User: What is the target, and which part of it matters here? I have these sequences.

Target, an IS6 family transposase from the Bacillus cereus group, possibly only one domain of it: MKYFKGNQFKQNIILIAVGYYCRFSLSYRDVSETLKECGVSVHPTTVIHWVHEYGNLIYQMWKKKDKSTDLLGI

Starting antibody Fv, heavy chain (HC) and light chain (LC): VH: QVQLQESGPGLVKPSETLSLTCTVSGGPVRFSVWSWIRQPPGKGLEWIGYIDLFETPNYNPSLKSRVTISVDTAKNQFSLNLNSVTAADTAVYYCARIKVIFTESDTGTRTFSVWGQGTPVTVSS VL: DIVMTQSPLSLPVTPGEPASMSCRSSQSLEDDDGDNFLDWYLQKPGQSPQLLIYLASTRASGVSDRFSGSGSGTNFTLKISRVEAEDVGVYYCMQNYDDLPTFGPGTKVDIK

Computed backbone of the complex, before any changes:
Amino acid sequence: MKYFKGNQFKQNIILIAVGYYCRFSLSYRDVSETLKECGVSVHPTTVIHWVHEYGNLIYQMWKKKDKSTDLLGI
Amino acid sequence: QVQLQESGPGLVKPSETLSLTCTVSGGPVRFSVWSWIRQPPGKGLEWIGYIDLFETPNYNPSLKSRVTISVDTAKNQFSLNLNSVTAADTAVYYCARIKVIFTESDTGTRTFSVWGQGTPVTVSS
Amino acid sequence: DIVMTQSPLSLPVTPGEPASMSCRSSQSLEDDDGDNFLDWYLQKPGQSPQLLIYLASTRASGVSDRFSGSGSGTNFTLKISRVEAEDVGVYYCMQNYDDLPTFGPGTKVDIK
């Protein structure tokens, strides 16, 4: 794949974004603003698409307590 | 806003290790993507590597055997170590922040959006 | 590695006139969505590089609309509609299509 070839990088950003939305009950705009502080420019509409496309998968991964939750500072 | 400042010795002997530090101000070093780039005298730019949001490095294959990039969250810094230097490693070294931009088509790109002022390093006997 | 080339390597310009420079890549920088992964940077004398254009044609925040980028695939152009004295410096293109960013050799823009 293009910019994220070989890659965990885009998936990790999506995981963080969906995680913030689901865990902290943030709005899509709040998630977008949080990511901006991390140097990630993403429109709230894109966050909506990520939640809709990946939300259930990521929620099930979170229930299983994987390594990605350590990076969110849990 | 985020500002970057390189520091380290300006002179390094051949075969030794070049160690540089980038001090980050105006924001935390954690959860960002940081890069080193260099520019030999009178020449163009060469990317050295980056360290991602999860502190996983990715290095230029031409330098990979000699380079280490790391983050120190306590000091709000990230660093470059380049082993076994030669005269070919003489350059101005820049630290930079990578900004990740997702378009409406869900295309992500990475840009070098913020640069330090650069620090000259000479490798000489 | 994706090799980047630029022409001309030296571009003398006259203030008030347009200027144009080219960048070519050894492989297509265009993805399946039609996005082209090409940046332009300006390094003014004695300064660090600064981002001008990303994704071939999108101006970075704060960059004058005198600058425009175009092109696709392997062939890209940066244009300055009216050159100003502050535009002096070296212009680098860079590809970020793969996970090994590579820069062109630069086009040095000087006032005649």

Model: Transposases of this family help mobile DNA move between genomic sites. The site combines helix residues (Phe9, Lys10, Asn12, Ile13, Ile16, Lys36, Glu37, Cys38, Thr45, Thr46, Trp50) with loop residues (Asn7, Gly39, Val40, Ser41, Val42). It is largely hydrophobic, with lysines nearby. No laboratory measurements stand behind what follows; structures and binding effects are both computed. Antibody numbering is sequential along each chain. The starting design is the first incumbent, and its modelled pose is too uncertain to assign contacts.

User: Take the mutant with HC F102L and LC F37L. How does it compare?

Model: HC Phe102 is in CDR-H3 and LC Phe37 in CDR-L1; what either touches at the outset is unclear. The mutant is a poorer predicted binder, so the incumbent stays. Its own pose is no clearer, and contacts cannot explain the loss.

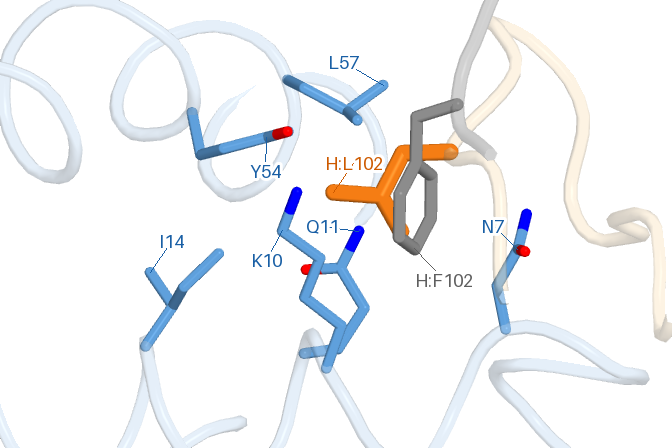
HC F102L near target Lys10, Ile14 and Tyr54, with the old side chain gray, the new one orange, the target residues blue, and the old binder laid onto the new pose. Each close-up shows one of several predicted models, with close polar atoms joined by dashes; the text follows the consensus of the predictions, so the two can differ.

User: What about HC S32D, HC D106V, LC D31S and LC D98F together?

Model: These fall in CDR-H1, CDR-H3, CDR-L1 and CDR-L3, again with no reliable starting contacts. The combination is expected to hurt, and the incumbent is kept. The new pose is also unreliable, so the cause stays open and no single mutation can be blamed.

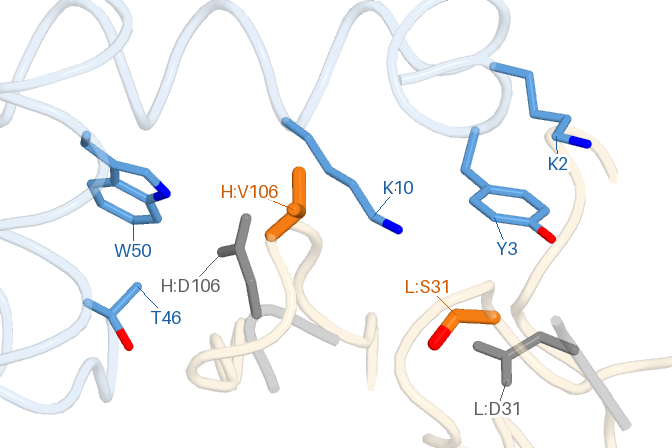
HC D106V and LC D31S near target Lys2, Tyr3, Lys10, Thr46 and Trp50.

User: Now HC G108E by itself. Does a side chain there matter?

Model: Gly108 is in CDR-H3 and has no side chain to offer; its surroundings are unresolved. The mutation is predicted to be advantageous, and this mutant becomes the incumbent. Glu108 now lightly contacts target Phe9 and Lys10. An acidic residue near a basic lysine is a plausible reason, though the contact is slight.

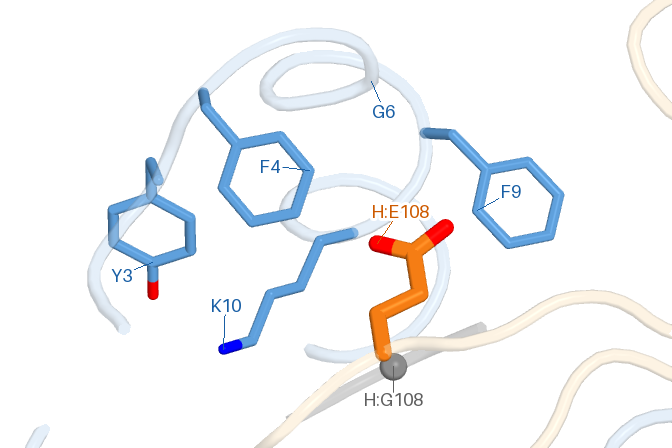
HC G108E near target Phe9 and Lys10.

User: With Glu108 in place, what would HC V100Y do?

Model: In the incumbent, Val100 of CDR-H3 rests against target Phe9 and Val40, while its backbone hydrogen-bonds with the backbones of Gly39 and Ser41. V100Y is predicted to be severely damaging, and the incumbent holds. No dependable pose remains. Tyrosine's greater bulk may not fit where valine does.

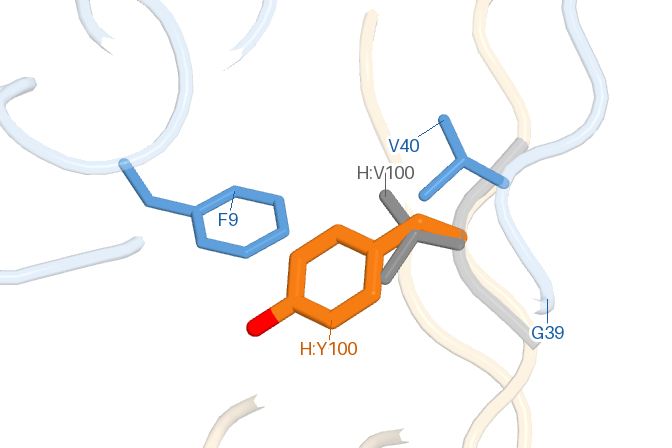
HC V100Y near target Phe9, Gly39 and Val40.

User: And a mutant with HC I98Y, HC D106Y, LC D31N and LC D98Y?

Model: Ile98 grazes target Gly39. Asp106 does more: a salt bridge with Lys10, a backbone hydrogen bond to Lys10, and a hydrogen bond to Trp50. The two LC residues have no lasting contact with the target. This is a far poorer predicted binder, so it is not carried forward. The new contacts cannot be resolved. Losing the charge that pairs with Lys10 may contribute, but the four mutations are not separated.

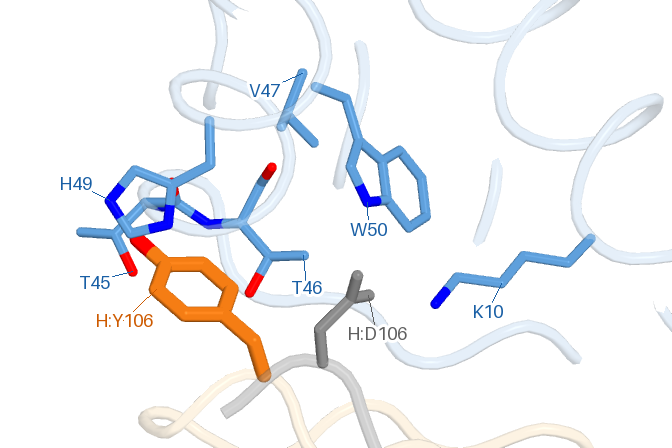
HC D106Y near target Lys10, Thr46 and Trp50, with the mutant laid onto the earlier design's pose.

User: Try HC E108W with HC R110V. Is a large aromatic acceptable there?

Model: Glu108 lightly meets target Phe9 and Lys10, and Arg110 brushes Phe9. The pair is predicted to be tolerated, with essentially no change, and the incumbent stays. Trp108 sits more firmly against Phe9 and Lys10, while Val110 has no lasting contact. Elsewhere, HC Ser32 gains a hydrogen bond to the backbone of target Cys38, and LC Asp98 meets Lys2. In exchange, HC Phe31 loses Cys38, HC Phe54 loses Ile13, and HC Thr103 loses its backbone hydrogen bond to Thr46. These gains and losses may roughly cancel.

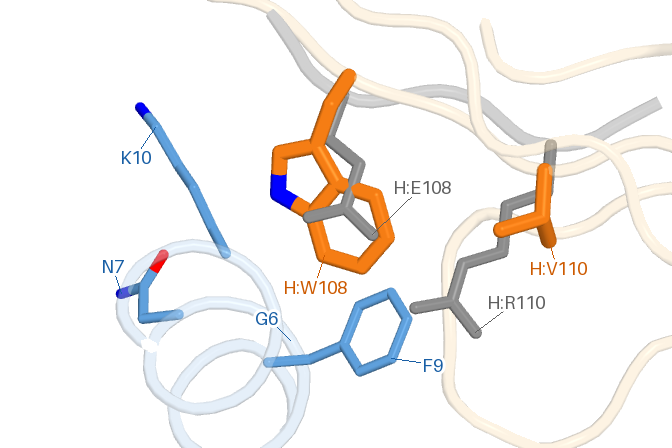
HC E108W and HC R110V near target Asn7, Phe9 and Lys10.

User: Next, HC P28S and HC K99E. What does reversing the charge at 99 do?

Model: Pro28, in CDR-H1, has no lasting target contact; Lys99, in CDR-H3, lightly touches target Gly39 and Ser41. The mutant is a better predicted binder and becomes the incumbent. Ser28 still makes no lasting contact, but Glu99 forms a salt bridge with target Lys36 and a hydrogen bond to Ser41. Exchanging a positive charge for a negative one near Lys36 is a likely reason, although K99E is not tested apart from P28S.

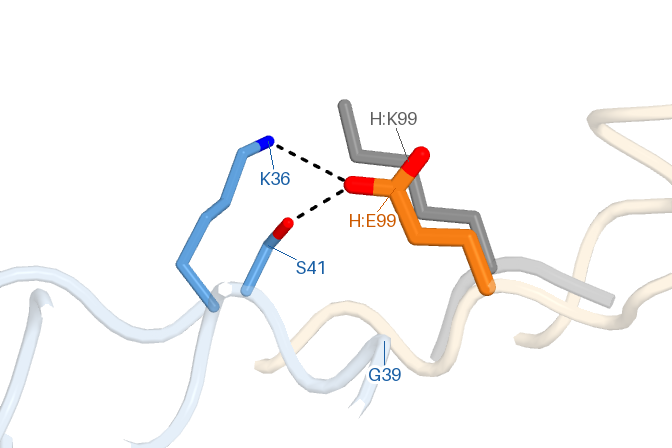
HC K99E near target Lys36, Gly39 and Ser41.

User: How about four mutations at once: HC F54Y, HC I98V, HC I101V and HC R110T?

Model: Phe54, in CDR-H2, lies against target Phe9, Asn12, Ile13 and Ile16. In CDR-H3, Ile98 grazes Gly39, Ile101 sits against Ser41, and Arg110 grazes Phe9. Together the changes are expected to hurt, so the incumbent remains. The pose shifts: Tyr54 only lightly meets Phe4 and Phe9, and HC Glu108 loses a hydrogen bond to Asn7. Val98 and Val101 keep their contacts, while Thr110, HC Val33, HC Tyr50 and HC Asp52 all engage Tyr3. Lost hydrophobic contact around position 54 may matter, but this mutant cannot isolate it.

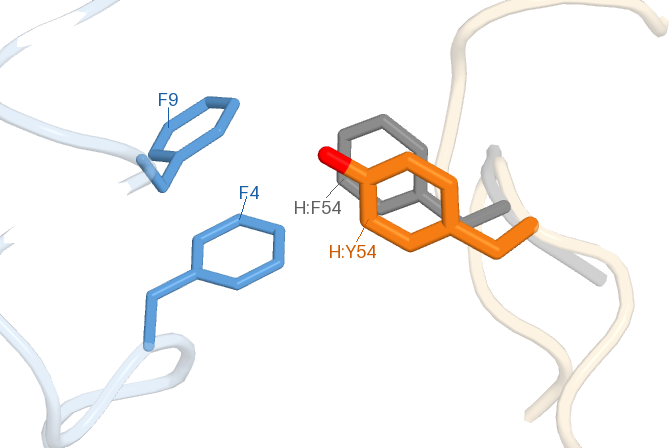
HC F54Y near target Phe4 and Phe9, with the old binder laid onto the new pose.

User: What does HC F31L do alone?

Model: Phe31, in CDR-H1, rests against target Cys38. The mutation is predicted to be neutral, and the incumbent is retained. Leu31 keeps the Cys38 contact; both side chains are hydrophobic, which may be enough here.

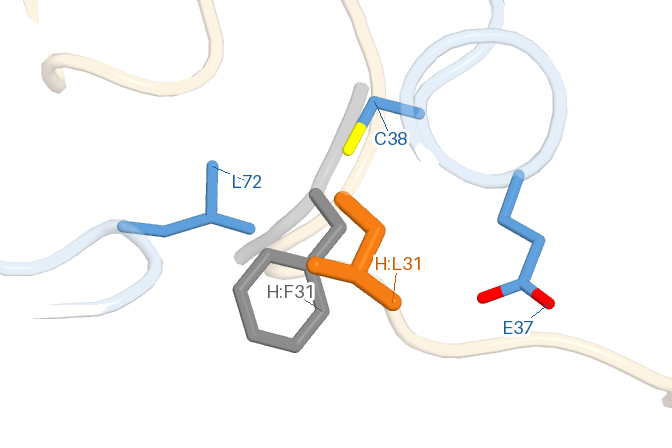
HC F31L near target Glu37, Cys38 and Leu72.

User: And HC S32R, HC D52K, HC V100I and HC I101E in one mutant?

Model: Ser32 grazes target Cys38 and Gly39; Asp52, in CDR-H2, sits against Phe9. Val100 contacts Phe9 and shares backbone hydrogen bonds with Gly39 and Ser41, and Ile101 meets Ser41. This is a far poorer predicted binder, and the incumbent stands. Arg32 does gain a hydrogen bond to the backbone of Glu37, and Glu101 still meets Ser41. But Lys52 loses Phe9, Ile100 loses the backbone bond with Gly39, and HC Phe54 loses Asn12 and Ile13. The lost contacts plausibly outweigh the gains, without singling out one mutation.

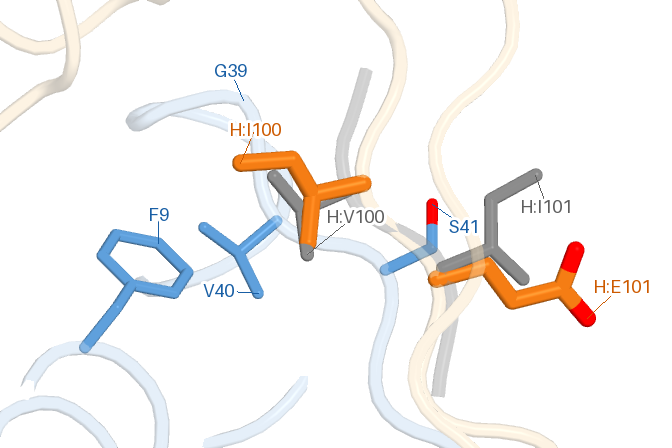
HC V100I and HC I101E near target Phe9, Gly39, Val40 and Ser41.

User: Consider HC D52Y, HC F54R, HC R97E and HC V100P.

Model: Asp52 lies against target Phe9, and Phe54 against Phe9, Asn12, Ile13 and Ile16. Arg97, in CDR-H3, lightly touches Lys36, Glu37, Cys38 and Gly39, while Val100 has its Phe9 contact and backbone bonds with Gly39 and Ser41. The combination is predicted to be severely damaging, so the incumbent is unchanged. No reliable pose survives. F54R puts a positive charge among hydrophobic residues, one possible contributor among four.

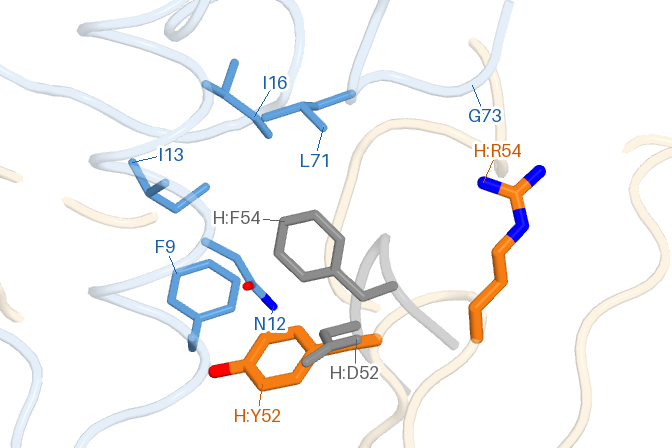
HC F54R and HC D52Y near target Phe9, Asn12, Ile13 and Ile16, with the mutant laid onto the earlier design's pose.

User: What happens with the single mutation HC V33S?

Model: Val33, in CDR-H1, sits against target Phe9. V33S is expected to help, and the mutant is the new incumbent. Ser33 only grazes Phe9, but HC Phe102 now lies against it. The smaller serine may leave room for that aromatic contact.

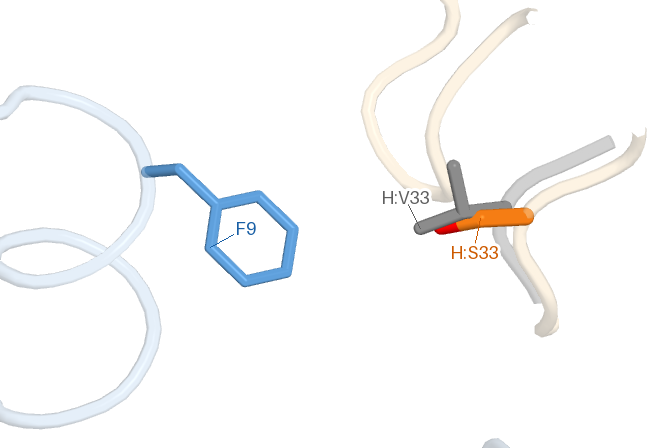
HC V33S near target Phe9.

User: On that background, what does HC F54Y do alone?

Model: Phe54 contacts target Phe9, Asn12, Ile13 and Ile16. Here F54Y alone makes a far poorer predicted binder, and the incumbent is kept. Tyr54 retains Phe9 and Asn12 but loses both isoleucines, while LC Asp99 gains contact with Tyr3. Tyrosine's polar hydroxyl may suit the isoleucines poorly.

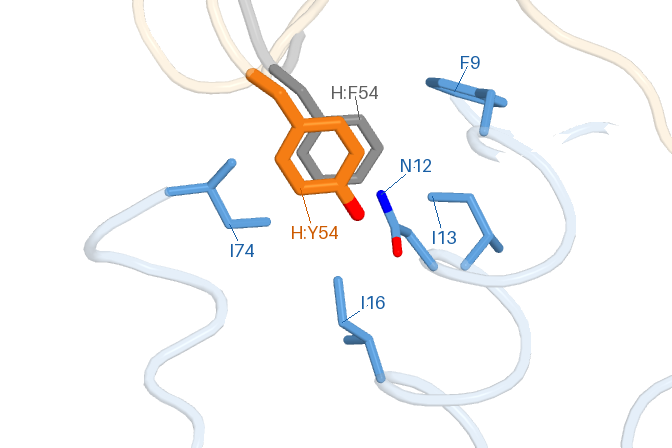
HC F54Y near target Phe9, Asn12, Ile13 and Ile16.

User: Would HC F54M with HC V100K fare differently?

Model: Phe54 has the same four contacts, and Val100 again pairs its Phe9 contact with backbone bonds to Gly39 and Ser41. The pair is predicted to be strongly damaging; the incumbent stays. The pose becomes unreliable. Lysine adds a charge beside hydrophobic Phe9, which may hurt, but the two effects cannot be divided.

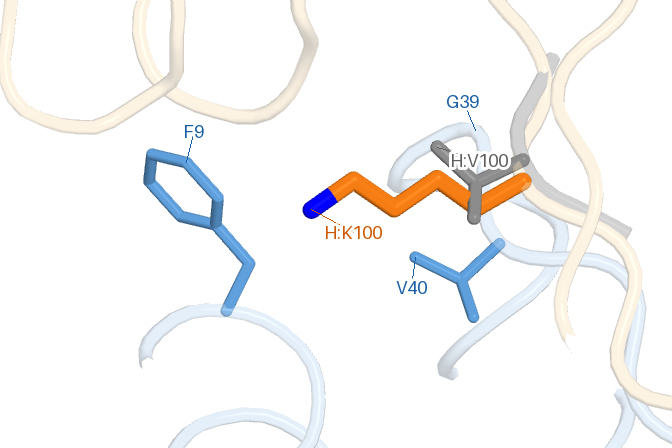
HC V100K near target Phe9, Gly39 and Val40.

User: Now HC F31L returns, with HC E55R, LC Y97R and LC P101F.

Model: Phe31 now rests against target Cys38 and Leu72. HC Glu55, in CDR-H2, and the two CDR-L3 residues have no lasting target contact. The mutant is a better predicted binder and replaces the incumbent. Leu31 keeps Cys38 but not Leu72, and HC Leu53 moves from Phe9 to Cys38. The other three new residues still make no lasting contact, so the contacts do not explain the gain, and no one mutation earns the credit.

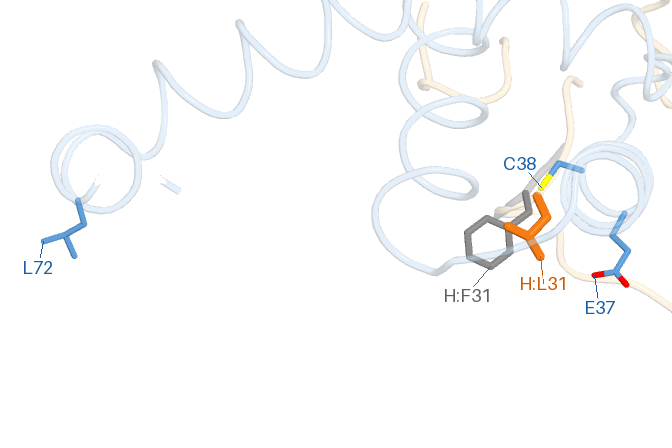
HC F31L near target Glu37, Cys38 and Leu72.

User: Which design is best overall?

Model: This latest incumbent is, and it is a far better predicted binder than the start. It carries HC P28S, F31L, V33S, E55R, K99E and G108E, plus LC Y97R and P101F.

Final design, both chains: VH: QVQLQESGPGLVKPSETLSLTCTVSGGSVRLSSWSWIRQPPGKGLEWIGYIDLFRTPNYNPSLKSRVTISVDTAKNQFSLNLNSVTAADTAVYYCARIEVIFTESDTETRTFSVWGQGTPVTVSS VL: DIVMTQSPLSLPVTPGEPASMSCRSSQSLEDDDGDNFLDWYLQKPGQSPQLLIYLASTRASGVSDRFSGSGSGTNFTLKISRVEAEDVGVYYCMQNRDDLFTFGPGTKVDIK

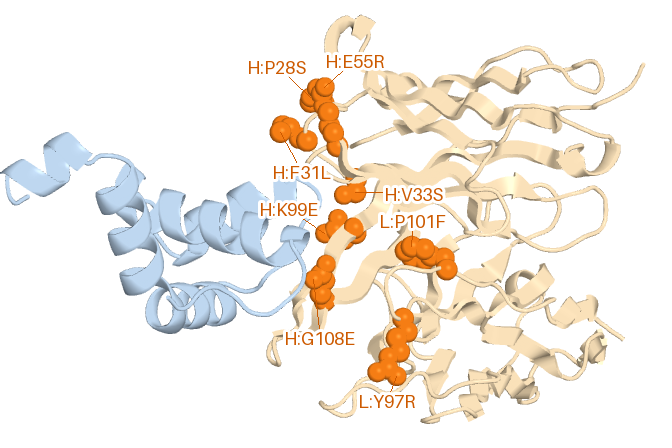
The whole final complex, with the target pale blue, the binder pale orange, and side chains that differ from the start shown as orange spheres.

User: So what does this target want from a binder?

Model: The predictions favor a heavy-chain interface built on hydrophobic contact, with acidic residues around it. The light chain makes no lasting contact in the final model.

At HC 54, they favor phenylalanine against target Phe9, Asn12, Ile13 and Ile16. Tyrosine alone is strongly unfavorable; methionine and arginine appear only in failing combinations. At HC 100, valine suits Phe9 and Val40 while its backbone bonds with Gly39 and Ser41. Tyrosine alone fails badly, and isoleucine, proline and lysine fare no better in combinations.

HC Phe102 reaches Phe9, Lys10, Ile13, Val40, Val42 and Trp50, so a large aromatic looks suitable. Leucine there is tested only alongside an LC change. Serine at HC 33 is favored over valine, while HC 31 accepts phenylalanine or leucine.

Among the acidic residues, HC Asp106 pairs with Lys10 and hydrogen-bonds to Trp50; mutants replacing it do worse, though always with other changes. Glu108 is favored over glycine and hydrogen-bonds to Asn7 in the final model, but tryptophan with R110V comes out even, so acidity is not proven essential. Glu99 is promising near Lys36 and Ser41, but it arrives with P28S, and only its Ser41 contact persists in the final model.

The main things to avoid are a polar or charged replacement for HC Phe54, a bulky or charged one for HC Val100, and, more tentatively, loss of the negative charge at HC 106.